The target is prefoldin subunit 2 from Fungi incertae sedis.

Target sequence: MSTEVVSGANVTPKLSNQETISQFNTMKQELQAIAQKIGELELERDEYQLVIETISPLNGDRKCFRLIGGVLVERTVQDVLPAVKQNMDGIMTLIKQLATSYKKREEEAEAFKQKYNIKIKA

Starting minibinder: SILRELIQKLLKMILNGADEYEINKVIEEIKKVSPKAAKIMEQVKKIIKKEGGKDYSGLIVVLLEILRLQ

All structures and binding changes here are computed predictions, with no measurement to confirm them.

The first candidate puts isoleucine in place of both Leu11 and Arg68 of the binder, and the modelled interaction gets weaker. Position 11 hardly reaches the target with either residue. On helix 4, Ile68 lies against the target's Glu44, Glu47 and Tyr48 but cannot keep arginine's salt bridge to Glu44, a plausible cost. The starting design remains the template, the best design so far and the base for further edits.

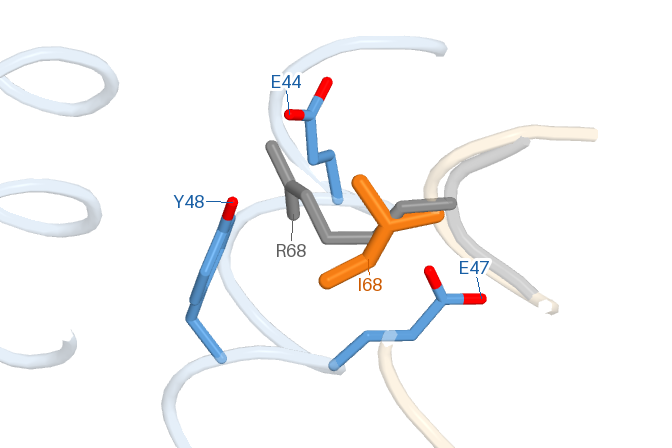
Isoleucine (orange) in place of Arg68 (gray), with target Glu44, Glu47 and Tyr48 (blue) and the old binder laid onto the new pose. Here and below, any dashes link polar atoms that lie close in one sampled model; a bond that most other predictions lack is treated as absent in the text.

With glutamine in place of Arg4, tyrosine in place of Val62 and isoleucine in place of Leu64, the binder is predicted to bind far more weakly. Helix 1 loses its salt bridge to target Glu47, and position 64 lets go of target Val51. Tyr62 keeps valine's contacts with the target strands and adds Leu67 there, though its bulk may shift helix 4.

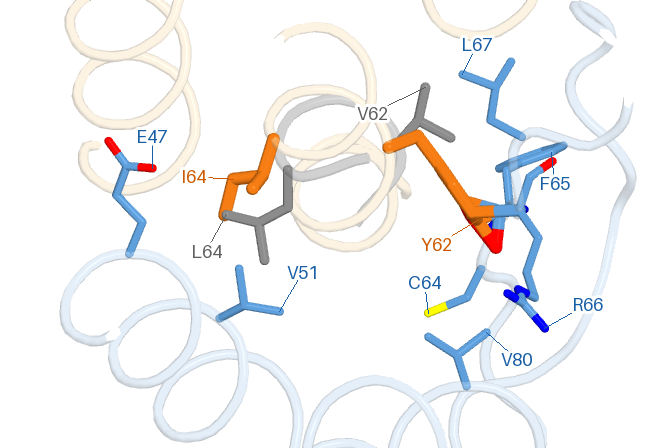
Tyrosine in place of Val62 and isoleucine in place of Leu64, with target Glu47, Val51, Phe65 and Leu67.

Isoleucine in place of Arg68, on its own, underperforms the template in silico. Contact with target Tyr48 survives, while the salt bridge to Glu44 becomes simple packing. A hydrocarbon is probably a poor substitute for a positive charge beside that carboxylate.

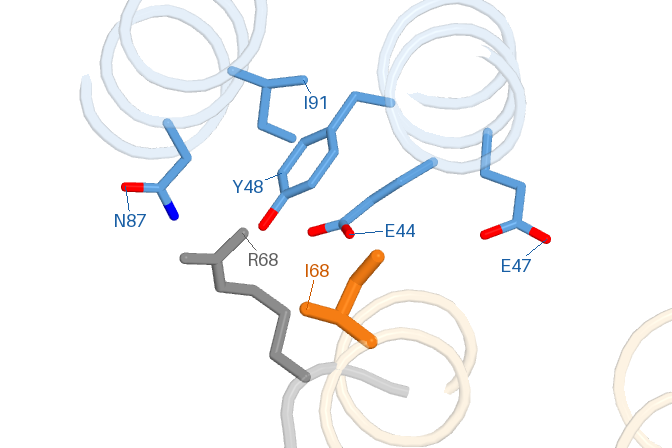
Isoleucine in place of Arg68, with target Glu44, Glu47 and Tyr48.

Combining leucine in place of Ile40, glutamate in place of Asp55 and isoleucine in place of Arg68 makes the modelled interaction much weaker. In the template, these residues respectively touch target Leu67 and pair with target Arg62 and Glu44. The candidate cannot be placed reliably on the target, so there are no new contacts to explain the drop.

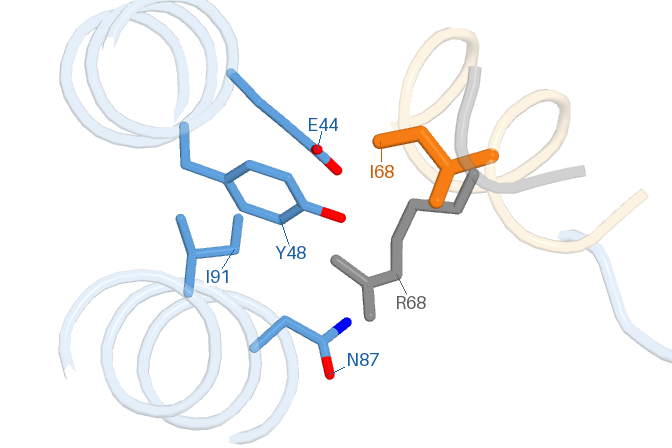
Isoleucine in place of Arg68, with the candidate laid onto the template's pose near target Glu44 and Tyr48.

A binder with alanine in place of Leu59, lysine in place of Ile60 and arginine in place of Leu67 is predicted to bind much more weakly. Its pose is also uncertain. The template's Leu59 rests on target Phe65, and its Ile60 sits among target Val51, Thr54 and Ile55. Trimming the first contact and putting a charge into the second, largely nonpolar patch could both hurt.

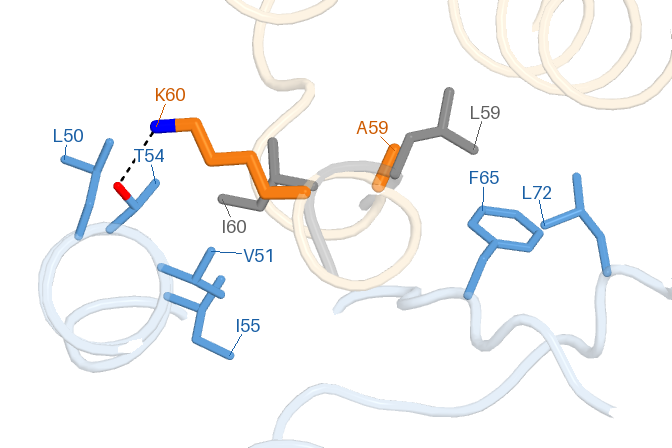
Lysine in place of Ile60 and alanine in place of Leu59, with target Val51, Thr54, Ile55 and Phe65.

Next come phenylalanine in place of both Asp55 and Leu64 and isoleucine in place of Leu59, and the candidate underperforms in silico. Loop residue 55 trades its salt bridge with target Arg62 for packing against Lys63 and Phe65, while binder Ile59 only grazes that phenylalanine. Phe64 meets target Leu50 instead of Tyr48, and binder Leu15 comes away from the target helix, perhaps displaced by the larger ring.

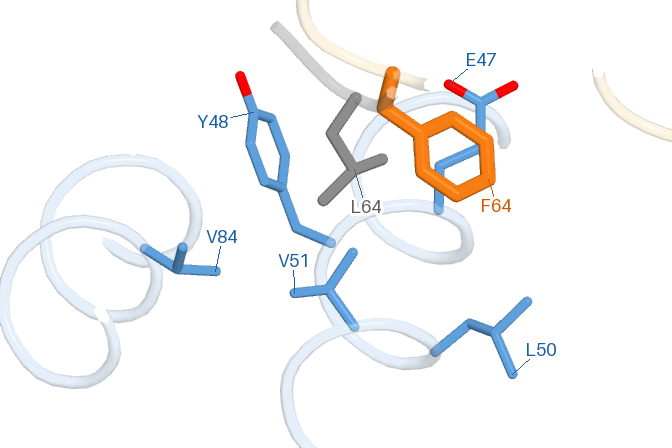
Phenylalanine in place of Leu64, with target Glu47, Tyr48, Leu50 and Val51.

With methionine in place of Leu11, alanine in place of Val62 and leucine in place of Ile66, the modelled interaction gets stronger. Ala62 gives up contact with target Leu72 but forms a backbone-to-backbone hydrogen bond with Phe65, suggesting that a smaller side chain lets helix 4 approach the strand. Leu66 settles against target Leu67, which isoleucine only brushed, and Met11 stays peripheral. The credit cannot be divided, and all three edits enter the template.

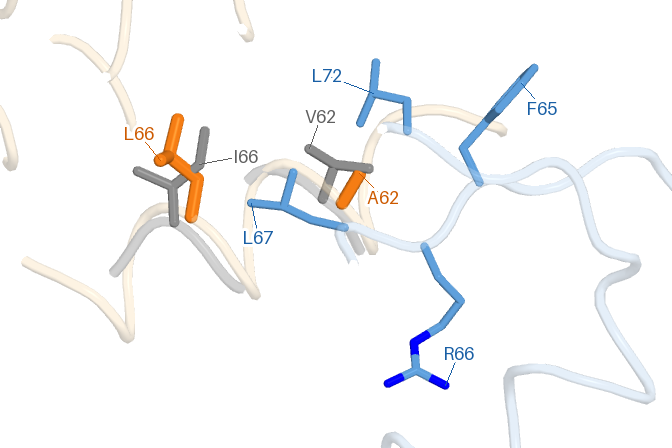
Alanine in place of Val62 and leucine in place of Ile66, with target Phe65, Arg66, Leu67 and Leu72.

Methionine in place of Leu59, glutamate in place of Ala62 and tyrosine in place of Leu69 give a candidate that underperforms badly in silico. Neither Met59 nor Tyr69 holds a lasting contact. Glu62 hydrogen-bonds to the backbone of target Phe65, but the link between the two backbones disappears, as do binder Gln43's bonds to target Gly70 and Leu72. Glutamate may be too large for this spot.

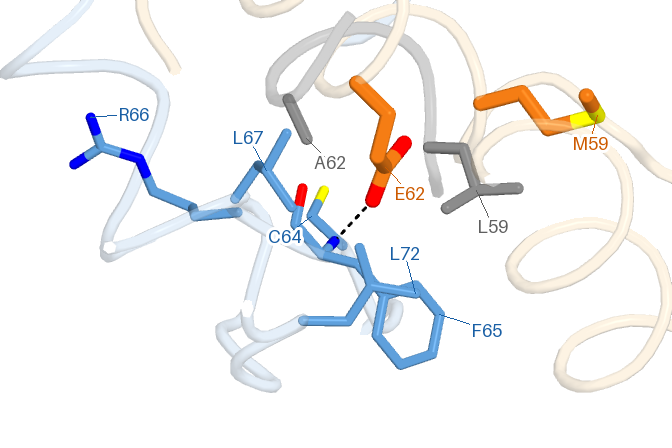
Glutamate in place of Ala62 and methionine in place of Leu59, with target Phe65, Arg66 and Leu72.

Given phenylalanine in place of Ile40, valine in place of Gln43 and lysine in place of Ile60, the binder is predicted to bind far more weakly. On helix 3, Phe40 and Val43 both touch target Leu72, but valine has no amide to hydrogen-bond with the target backbone at Gly70 and Leu72. Lys60 contacts target Thr54 where isoleucine met Val51. Lysine here has now accompanied two large losses, though never as the sole edit.

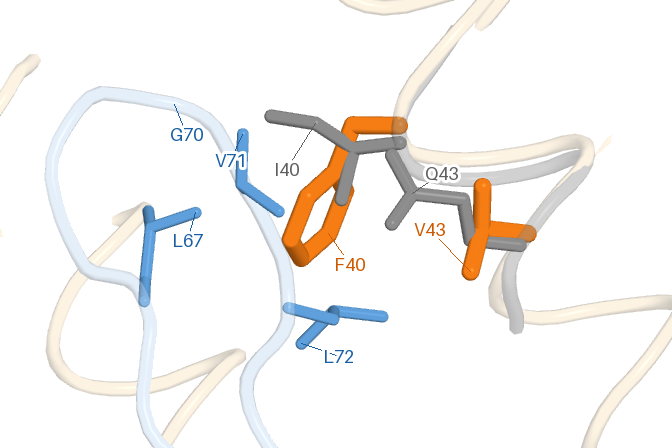
Phenylalanine in place of Ile40 and valine in place of Gln43, with target Leu67, Gly70 and Leu72.

Leucine in place of Glu51 and phenylalanine in place of Leu66 leave the modelled interaction about the same. Phe66 covers target Leu67 as leucine did. The salt bridge from position 51 to target Lys63 vanishes, so it either matters little or is offset by the other edit. Neither edit is kept.

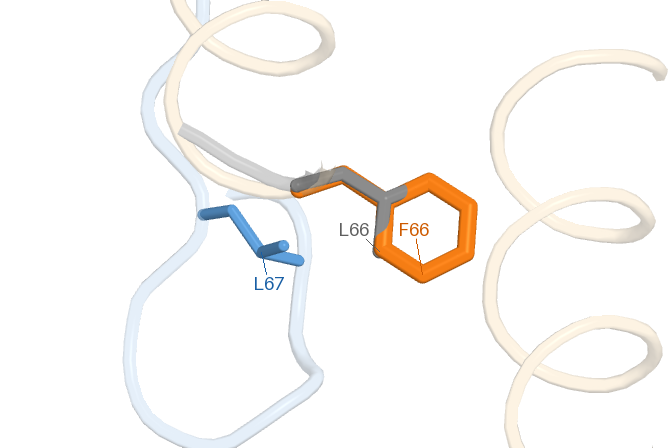
Phenylalanine in place of Leu66, beside target Leu67.

A candidate with serine in place of Ala62, histidine in place of Leu64 and leucine in place of Arg68 roughly matches the template in silico. Serine, still small, preserves the backbone bond to target Phe65, and His64 keeps leucine's target partners, Glu47, Tyr48 and Val51. Leu68 loses the salt bridge and only skims the surface. New contacts elsewhere, such as binder Met11 with target Leu50, may compensate. The template is unchanged.

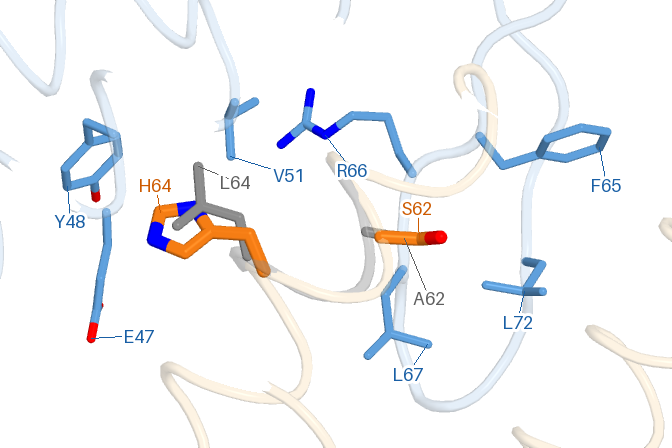
Serine in place of Ala62 and histidine in place of Leu64, with target Glu47, Tyr48, Val51 and Phe65.

With methionine in place of Ile60 as its only edit, the binder is predicted to bind more tightly. In the template, isoleucine reaches just Val51 on the target helix, whereas methionine spans Leu50, Val51 and Thr54. Its longer, flexible, nonpolar chain probably follows this surface better. Binder Leu15 also picks up target Glu53, and binder Arg68 forms a salt bridge with target Glu47. Met60 is carried forward.

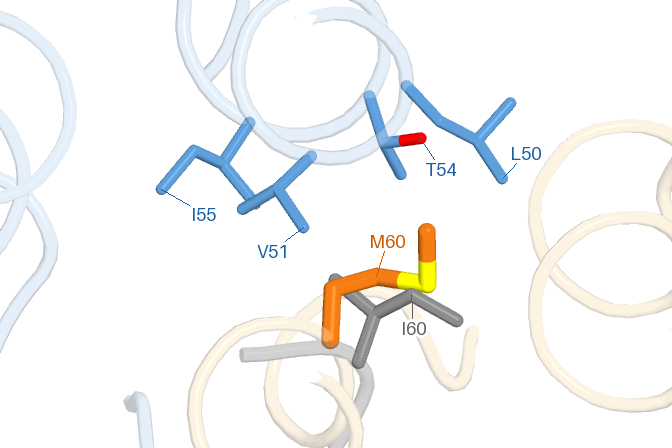
Methionine in place of Ile60, with target Leu50, Val51, Thr54 and Ile55.

Serine in place of Leu15 together with aspartate in place of Glu65 outperforms the template in silico. On helix 1, Ser15 stays against target Leu50 and Thr54 but no longer meets Glu53. Asp65 retains the salt bridge to target Arg66 and the hydrogen bond to the target's Leu67 backbone, while its packing moves from the arginine to that leucine. Shorter side chains may allow a closer fit, although these modest contact changes do not clearly explain the gain. Both edits join the template.

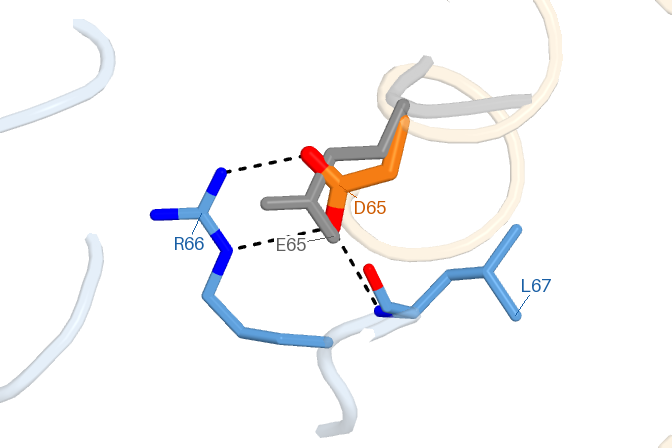
Aspartate in place of Glu65, with target Arg66 and Leu67.

When the binder takes glutamate in place of Ser15, tryptophan in place of Asp55 and tyrosine in place of Ala62, the modelled interaction gets much weaker. Glu15 brings a negative charge near target Glu53, and Trp55 gives up the salt bridge to target Arg62 without finding another partner. Tyr62 keeps the backbone bond to target Phe65, so charge repulsion and the lost ion pair are at least as plausible a cause as its bulk.

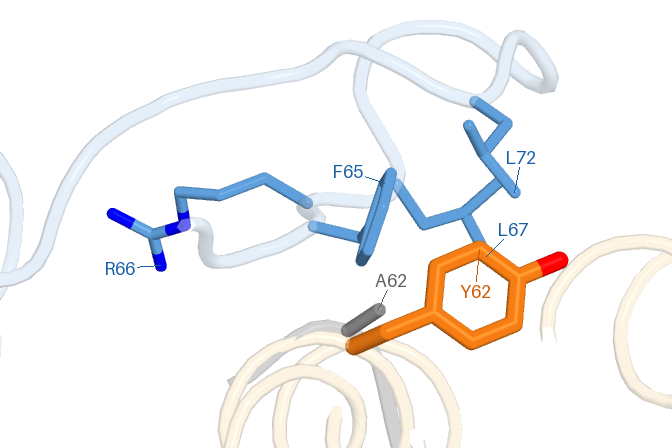
Tyrosine in place of Ala62, with target Phe65, Leu67 and Leu72.

Putting glutamate back in place of Asp65 makes no appreciable difference to predicted binding. Either acid pairs with target Arg66 and hydrogen-bonds to the backbone of target Leu67. This suggests that Ser15 supplied more of the earlier joint gain. The template keeps Asp65.

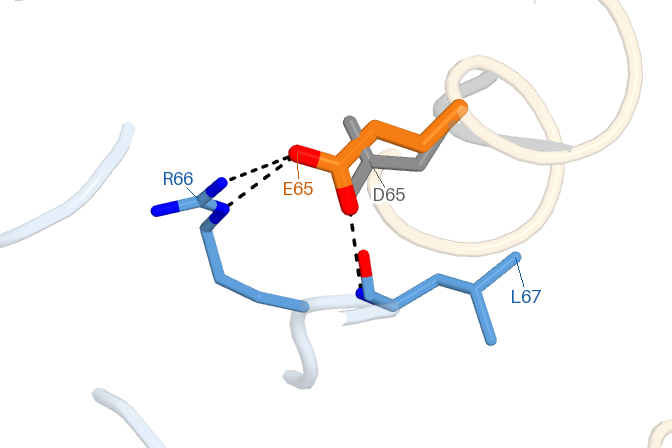
Glutamate in place of Asp65, with target Arg66 and Leu67.

Phenylalanine in place of Arg4 performs about as well as the template in silico. The salt bridge to target Glu47 gives way to a glancing contact, so that ion pair appears dispensable, as solvent-exposed ones often are. The edit is not adopted.

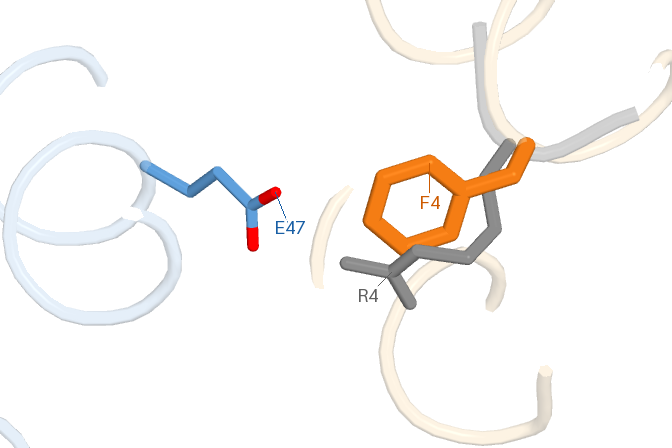
Phenylalanine in place of Arg4, near target Glu47.

The best design overall carries Met11, Ser15, Met60, Ala62, Asp65 and Leu66. It has a confidently modelled interface and is predicted to bind far more tightly than the starting minibinder.

Final sequence: SILRELIQKLMKMISNGADEYEINKVIEEIKKVSPKAAKIMEQVKKIIKKEGGKDYSGLMVALLDLLRLQ

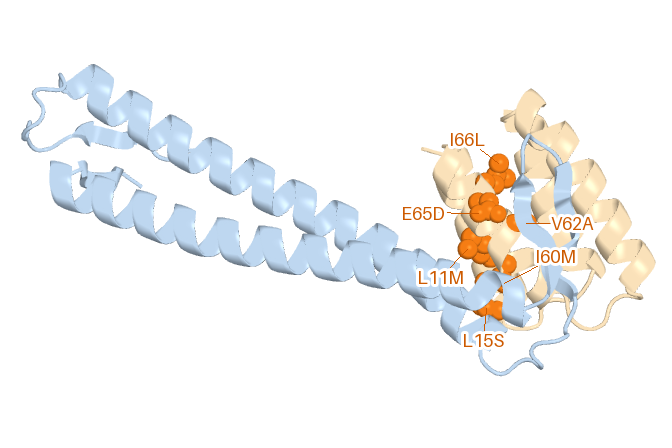
The final complex, with the target pale blue, the binder pale orange and the side chains that differ from the start as orange spheres.

The predictions favor a binder whose helix 4 bridges the target's helical and strand surfaces. On the helical side, they prefer flexible, nonpolar methionine at binder position 60, with Val61 and Leu64 adding packing. On the strand side, they favor a small residue at 62 with its backbone bonded to target Phe65, either acid at 65 for target Arg66, and leucine or phenylalanine at 66 against target Leu67. Around this core, the best design has a small serine at 15, Gln43 bonding to the target backbone and Asp55 paired with target Arg62. Arginine at 68 is preferred to isoleucine, although in the final model it rests on target Tyr48, near the like-charged Arg66, without a salt bridge. The charges at binder positions 4 and 51 look optional.

The predictions argue against lysine at 60, large residues at 62, an acid at 15, aromatics at 55 and loss of the amide at 43. Each of those appears only alongside other edits, so its individual cost remains an inference.